The target is a tyrosine-specific protein phosphatase domain-containing protein: MTSTERSIISQISTEPDEEENTITSASVPSVAAPRVLIPPLSFALVSTGVYRSGCPMPLNFPFLTKLHLKTIIYLADQDLPSDLHTFIAQNSIQVFHFRVQQVRGDDLANTANTNGIVLTNGYGFQQTARRRSSVEKEKKEKGENDPEITRQALELLLDNRNFPILIHSNKGKHRSGVLVACMRKLLQNWAFESVRTEYHYFAGEKGKADIEFIEKFEPKLHYDERWSPCWLRPSPGDDILIKISKDVRL

The starting design is a 63-residue minibinder with two helices joined by a loop: MKKLKQQLLDLEEMMQLNFQTFLAVKKVPGISEEEKQKQFESFIQKQAKIIKAYEKVEKKLNK

Computed backbone of the complex, before any changes:
């Protein structure tokens, strides 16, 4: 154990052991509950109300129940595994499934409102799996990032009515890492070197194309200030955030 | 220099998020002591890497 690790242990011993909000208070007496609660692969807190992980497995479901998730942002090309789909439905979790493929079968250009997005009321709602041109398949295999998908996912994070949110992909590394990195850069005003450091801690040393995307990505994001997350901290003078005023109910 | 100060703030936040992740897992009812120990070891290793990055930036700033 290095001296740095010994310093960390001392720091933990001095931190207050505060009771967190509703997660622990929602527990009922264990009735045939699993003996062990196991977090999903690469599980981490991103910010208040936002978590990240790899794809949950049935072993992880008791743990996820304790998070009281309202929303899952699923960043993968594959359909949700059947066990996960069932868990989502049983817990009334809304799912936004983002994939690279265009929506609505073979001629997807005609349906812009579902451009790779699947919206459900607790179910995975897949619309694009049947459109498999070799070009689009090749893009997915290369891990291409879609600016419109990333923009839409960020707008979900800008609305605390969606919280708690779990962001997940297959391993919780690259696609989840890109979304979180864009959140840090654009919504929390992190220095780019810090964004890159966090990305690599989860995704490892590869990911040059992901880093280039994060660096160049400068969207316009619409949000309602009434529901903005407490961690929102954009750079002064950036025009990326556009307040929605149409739906103000006073 | 202002970028270096911002990097220090971001790395401090990264350390805090890593610590809060560990606390969130530790507080889940029914989690085994074995799993808590695994999460603690993961937390220590990740925190050490972040602290090393922090120290490198701090040295540049205080030069």
């Amino acid at each position: 154990m290095t001296s740095t690790e010994r310093s960390i242990i001392s720091q933990i011993s001095t931190e207050p052991d505060e009771e967190e909000n509703t997660i622990t208070s929602a527990s009922v007496p264990s009735v045939a509950a699993p003996r062990v609660l196991i977090p999903p692969l690469s599980f981490a807190l991103v910010s208040t109300g936002v978590y990240r992980s790899g794809c949950p497995m049935p072993l992880n479901f008791p743990f996820l129940t304790k998070l009281h998730l309202k929303t899952i942002i699923y960043l993968a090309d594959q359909d949700l595994p059947s066990d996960l789909h069932t868990f989502i439905a049983q817990n009334s979790i809304q799912v936004f499934h983002f994939r690279v493929q265009q929506v609505r079968g073979d001629d997807l250009a005609n349906t812009a409102n579902t451009n790779g997005i699947v919206l459900t009321n607790g179910y995975g709602f897949q619309q694009t799996a049947r459109r498999r041109s070799s070009v689009e398949k090749e893009k997915k295999e290369k891990g291409e990032n879609d600016p419109e998908i990333t923009r839409q996912a960020l707008e979900l994070l800008l609305d605390n009515r969606n919280f708690p949110i779990l962001i997940h992909s297959n391993k919780g590394k690259h696609r989840s890492g890109v979304l979180v990195a864009c959140m840090r850069k654009l919504l929390q005003n992190w220095a780019f070197e810090s964004v890159r450091t966090e990305y690599h801690y989860f995704a490892g040393e590869k990911g040059k194309a992901d880093i280039e995307f994060i660096e160049k990505f400068e969207p316009k994001l619409h949000y309602d200030e009434r529901w903005s997350p407490c961690w929102l901290r954009p750079s002064p003078g950036d025009d990326i955030l556009i307040k929605i005023s149409k739906d103000v109910r006073l | 220099m202002k970028k270096l100060k911002q990097q220090l703030l971001d790395l401090e936040e990264m350390m805090q998020l890593n610590f809060q992740t560990f606390l969130a897992v530790k507080k889940v009812p029914g989690i085994s002591e074995e799993e808590k120990q695994k999460q603690f070891e993961s937390f220590i290793q990740k925190q050490a890497k972040i602290i090393k990055a922090y120290e490198k930036v701090e040295k540049k700033l205080n030069k």

The site on the target includes a loop running from R35 to P39, a stretch from F43 to S47, a helix bearing F63 and K66, and a region from W190 to F202 that mixes polar and aromatic side chains. Every structure here, and every gain, loss or tie, is computed rather than measured. Each mutant is compared with its parent, the best design so far.

Up, down or flat: how does T21Y, in the binder's first helix, affect predicted binding?

Result: Down, by a large margin. T21 packs against target F43 and A44 and hydrogen-bonds to the backbone of target L45. The mutant has no reliable pose, so its contacts are unknown. A tyrosine ring is probably too bulky for a spot where threonine reaches the target's main chain.

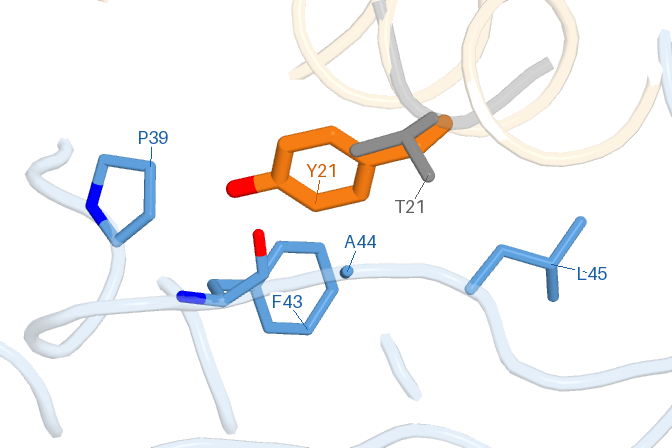
T21Y laid onto the parent's pose near target F43, A44 and L45, with the old side chain gray, the new one orange and target residues blue. Dashes in these pictures mark polar contacts in a single prediction; the text follows the consensus of the predictions, so the two can differ.

Could I order L17V, one helical turn earlier, without expecting to lose binding?

Result: No, predicted binding drops sharply. L17 rests on target L45, whereas the mutant cannot be placed with confidence. Valine is shorter and less favorable in a helix, and either property might contribute.

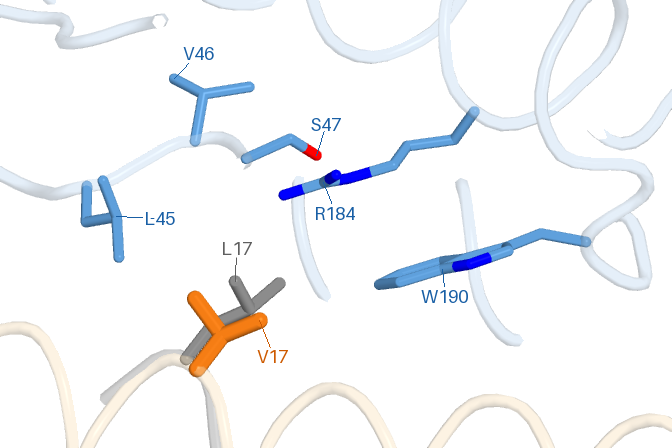
L17V laid onto the parent's pose near target L45, V46 and W190.

What does V25F, late in the first helix, do to the modelled strength of the complex?

Result: It weakens it. Valine and phenylalanine both touch target P39, F43 and F63, so the contacts alone do not explain the loss. The rigid ring may fit this hydrophobic patch less comfortably.

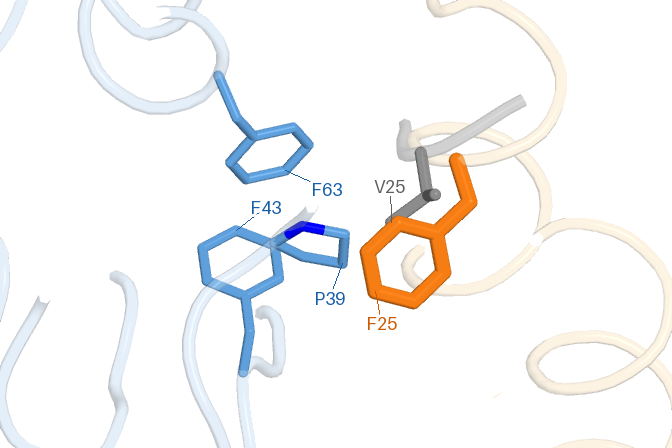
V25F beside target P39, F43 and F63.

Is L11Y, in the first helix, a predicted improvement or a regression?

Result: An improvement. Leucine only grazes target T197, while tyrosine packs against target S194 and T197 and hydrogen-bonds to the latter. A ring with a polar tip seems to suit this hydroxyl-bearing surface, even though binder I50 loses its packing on target Y201. The mutant becomes the parent.

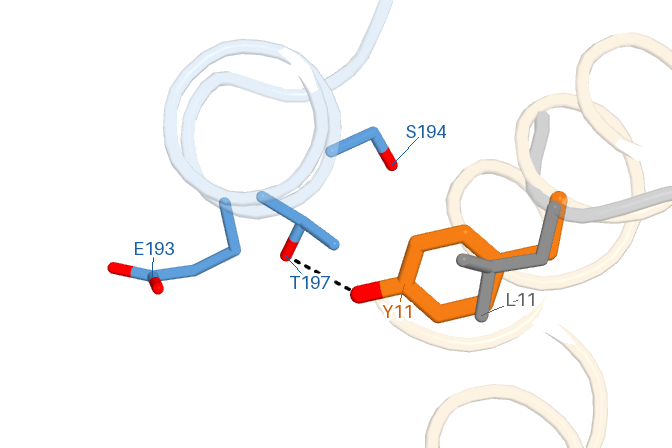
L11Y beside target E193, S194 and T197.

Up, down or flat: how does pairing I31V in the loop with K46Y in the second helix affect predicted binding?

Result: Up. Valine keeps isoleucine's contact with target L37. In the parent, K46 packs on target Y201, and Y46 reaches target F202 as well. Aromatic packing is a plausible source of the gain, but neither substitution is tested alone. Both carry forward.

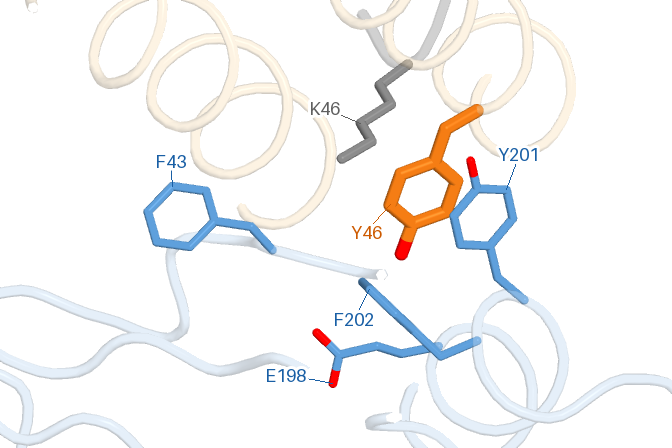
K46Y beside target Y201 and F202.

Could I order E35D, in the second helix, and expect binding to hold?

Result: No, binding is predicted to fall. Glutamate packs against target P39, while aspartate merely brushes target I38. The pose moves, and binder F22 loses target I12. Since the charge is unchanged, the shorter reach is a likely factor. The parent stays.

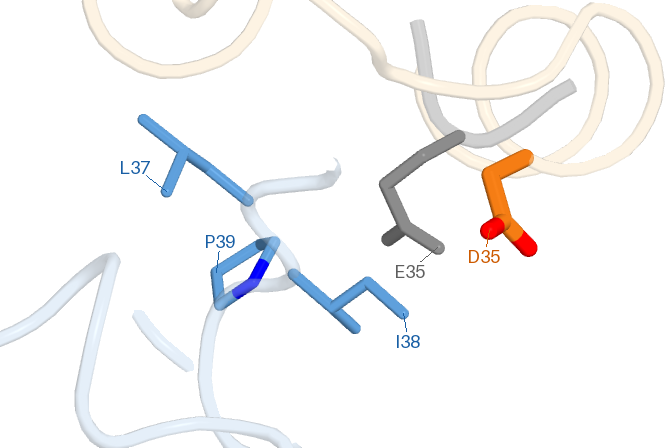
E35D beside target I38 and P39.

What do Q7N and K26N, both in the first helix, do to the modelled strength of the complex?

Result: Nothing notable. Q7 lightly touches target A191, E193 and S194, whereas N7 hydrogen-bonds to target S194. N26 gives up lysine's salt bridge to target E15 and finds no stable partner. Gain and loss may cancel, or both may be minor. The pose moves and binder F22 again leaves target I12, so that loss need not be costly. Neither substitution is kept.

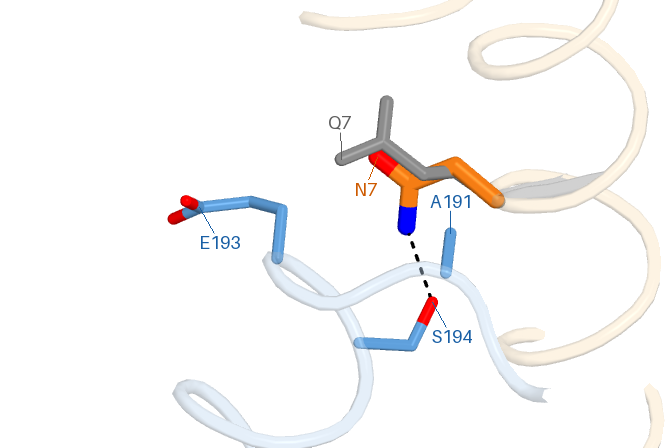
Q7N near target A191, E193 and S194, with the parent laid onto the mutant's pose.

Is D10E in the first helix, together with G30V in the loop, a predicted improvement or a regression?

Result: A large regression. E10 retains aspartate's packing on target W190 and S194 and its hydrogen bonds to target S194 and the A191 backbone. G30 skims target R35 to L37, while V30 packs on target V36.

The losses lie elsewhere. As the pose shifts, binder Q6 gains a hydrogen bond to the target's N189 backbone, but binder E13 loses its hydrogen bond to target W190, and binder F22 and V28 lose target I12 and F63, respectively. The longer acid may displace the helix, or valine may strain the loop; this pair cannot tell us which.

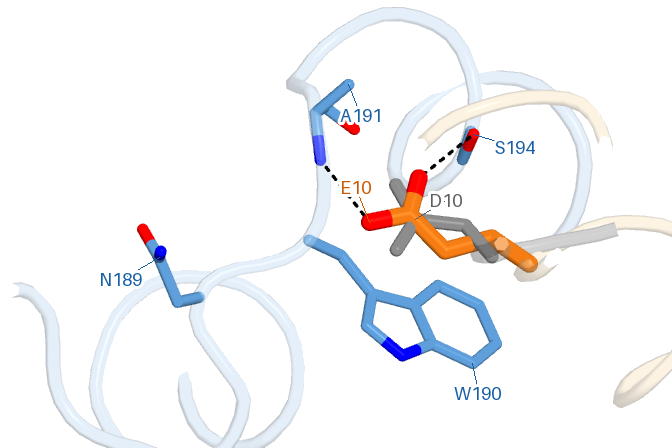
D10E beside target W190, A191 and S194.

Up, down or flat: how does F19W in the first helix, with E35Y in the second, affect predicted binding?

Result: Down. F19 packs on target I8, but tryptophan makes no lasting contact. Y35 keeps glutamate's contact with target P39 and adds target I38. The pose shifts, and binder F22 parts from target I12. Lost packing at position 19 could outweigh the added contact, though either substitution might be responsible.

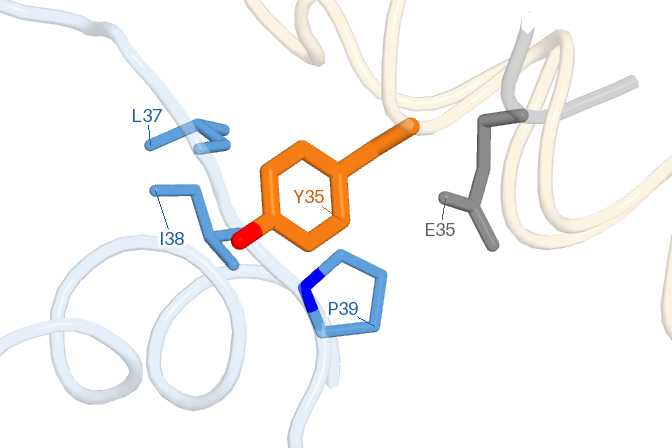
E35Y beside target L37, I38 and P39.

Could I order Q6R in the first helix, plus V28M in the loop, without expecting to lose binding?

Result: Yes, predicted binding improves. R6 packs on target A191 as glutamine does, but brings a positive charge near target R233, which is ordinarily unfavorable. M28 touches the same target residues as valine: L37, F63 and K66. Flexible methionine may fill that space better, but the contacts do not account for the gain. Both substitutions enter the parent.

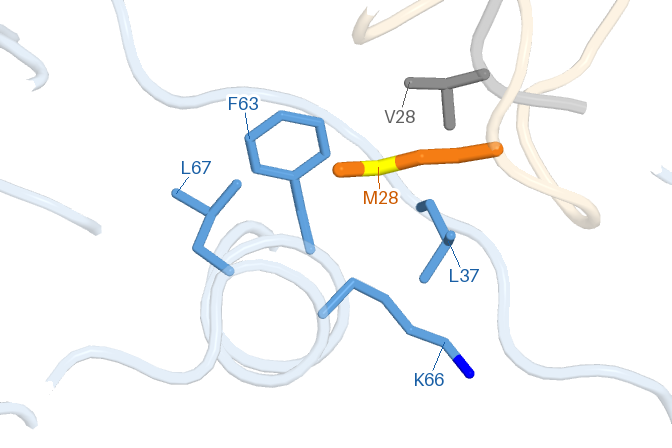
V28M beside target L37, F63 and K66.

What does Y11F in the first helix, with V31A in the loop, do to the modelled strength of the complex?

Result: It weakens it. Phenylalanine still packs on target S194 and T197, but lacks the hydroxyl that hydrogen-bonds to T197. Alanine hardly reaches target L37, which valine packs against. Either loss could explain the drop, and the parent stands.

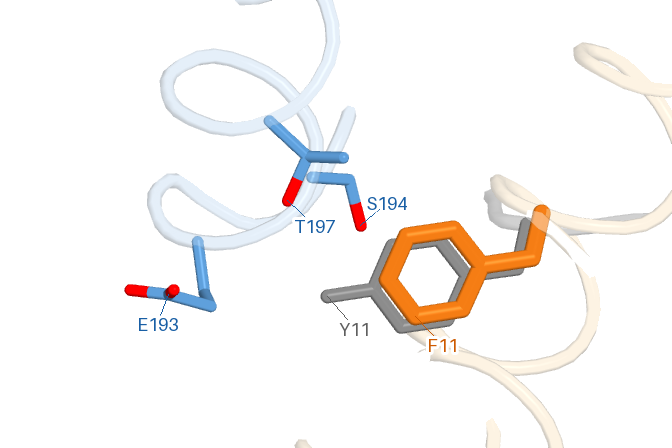
Y11F beside target S194 and T197.

Is Q20A with V25I, both in the first helix, a predicted improvement or a regression?

Result: Neither; it performs on par and is not kept. Alanine gives up most of glutamine's contact with target L45, and binder L17 also leaves L45 as the pose moves. Isoleucine adds target P39 to the F43 and F63 contacts that valine makes in this parent. The effects may offset each other. The tie also suggests that losing L45 contact is not the whole explanation for L17V.

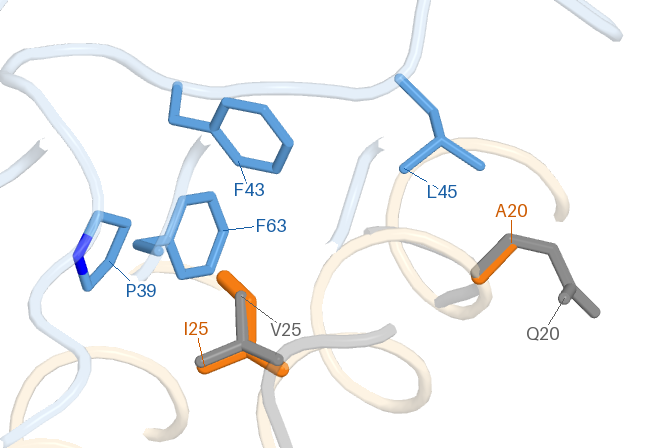
V25I and Q20A beside target P39, F43, L45 and F63.

Up, down or flat: how does E12T, in the first helix, affect predicted binding?

Result: Flat. Neither side chain keeps in contact with the target, which probably explains why removing the charge matters little. The parent is unchanged.

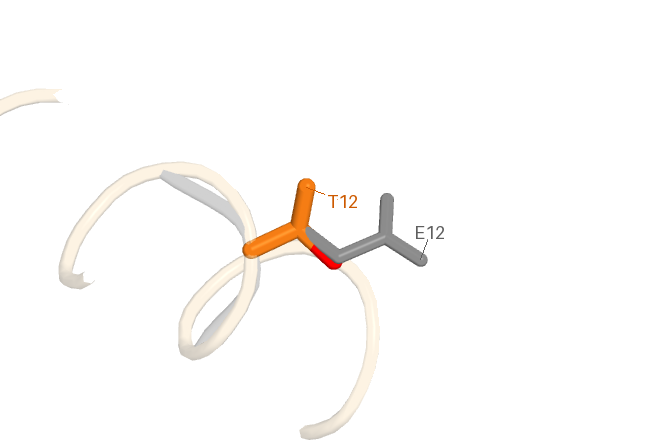
E12T, with the parent laid onto the mutant's pose and no target residue close enough to draw.

Could I order D10N in the first helix, with E55D in the second, and expect binding to hold?

Result: Yes, predicted binding holds steady. N10 preserves aspartate's packing and hydrogen bonds around target W190, A191 and S194. Neither acid at position 55 engages the target. Binder R6 gains a hydrogen bond to target N189 and no longer sits close to target R233, with no net benefit. The parent stays.

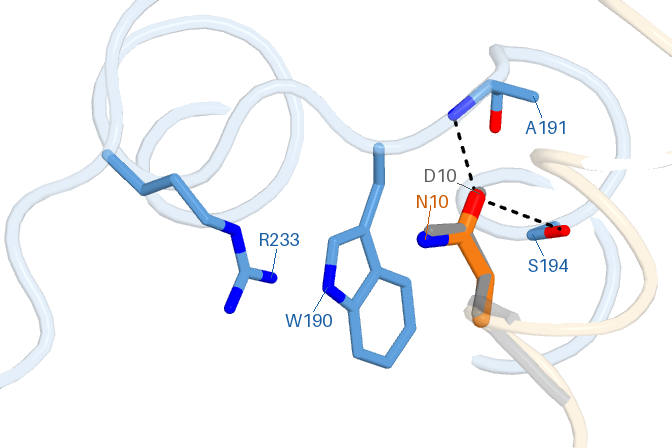
D10N beside target W190, A191, S194 and R233.

What does D10N alone do to the modelled strength of the complex?

Result: Nothing notable, and it is not adopted. Asparagine again keeps aspartate's contacts, and binder R6 makes the same switch. Position 10 therefore appears to need hydrogen bonding more than negative charge, and E55D was probably hiding no effect.

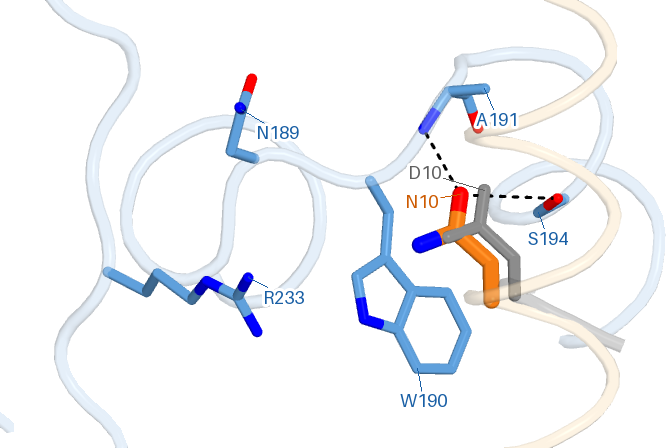
D10N beside target N189, W190, A191 and S194.

The best design carries Q6R, L11Y, V28M, I31V and K46Y, and is predicted to bind far better than the start, with a confidently modelled interface: MKKLKRQLLDYEEMMQLNFQTFLAVKKMPGVSEEEKQKQFESFIQYQAKIIKAYEKVEKKLNK

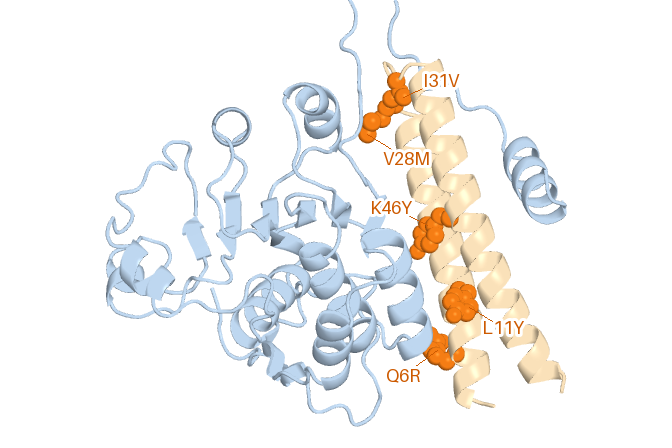
The final complex, with the target pale blue, the binder pale orange and side chains that differ from the start as orange spheres.

The predictions favor a first helix that meets the target's W190 to T197 region with polar groups: aspartate or asparagine at binder position 10, and tyrosine at 11. Binder E13 and M14, never varied, also contact target W190. Along target F43 to L45, the predictions favor leucine at binder position 17 and a small hydrogen-bonding threonine at 21. Position 25 suits a compact aliphatic side chain against target F43 and F63, and position 35 suits glutamate against target P39.

With less certainty, because they arrive in pairs, the predictions favor binder M28 and V31 against target L37, Y46 against target Y201 and F202, and R6 against target A191. Binder positions 12 and 55 appear tolerant.

The predictions argue against aromatic rings at binder positions 21 and 25, valine at 17 and aspartate at 35, and against the pairs D10E with G30V, F19W with E35Y, and Y11F with V31A.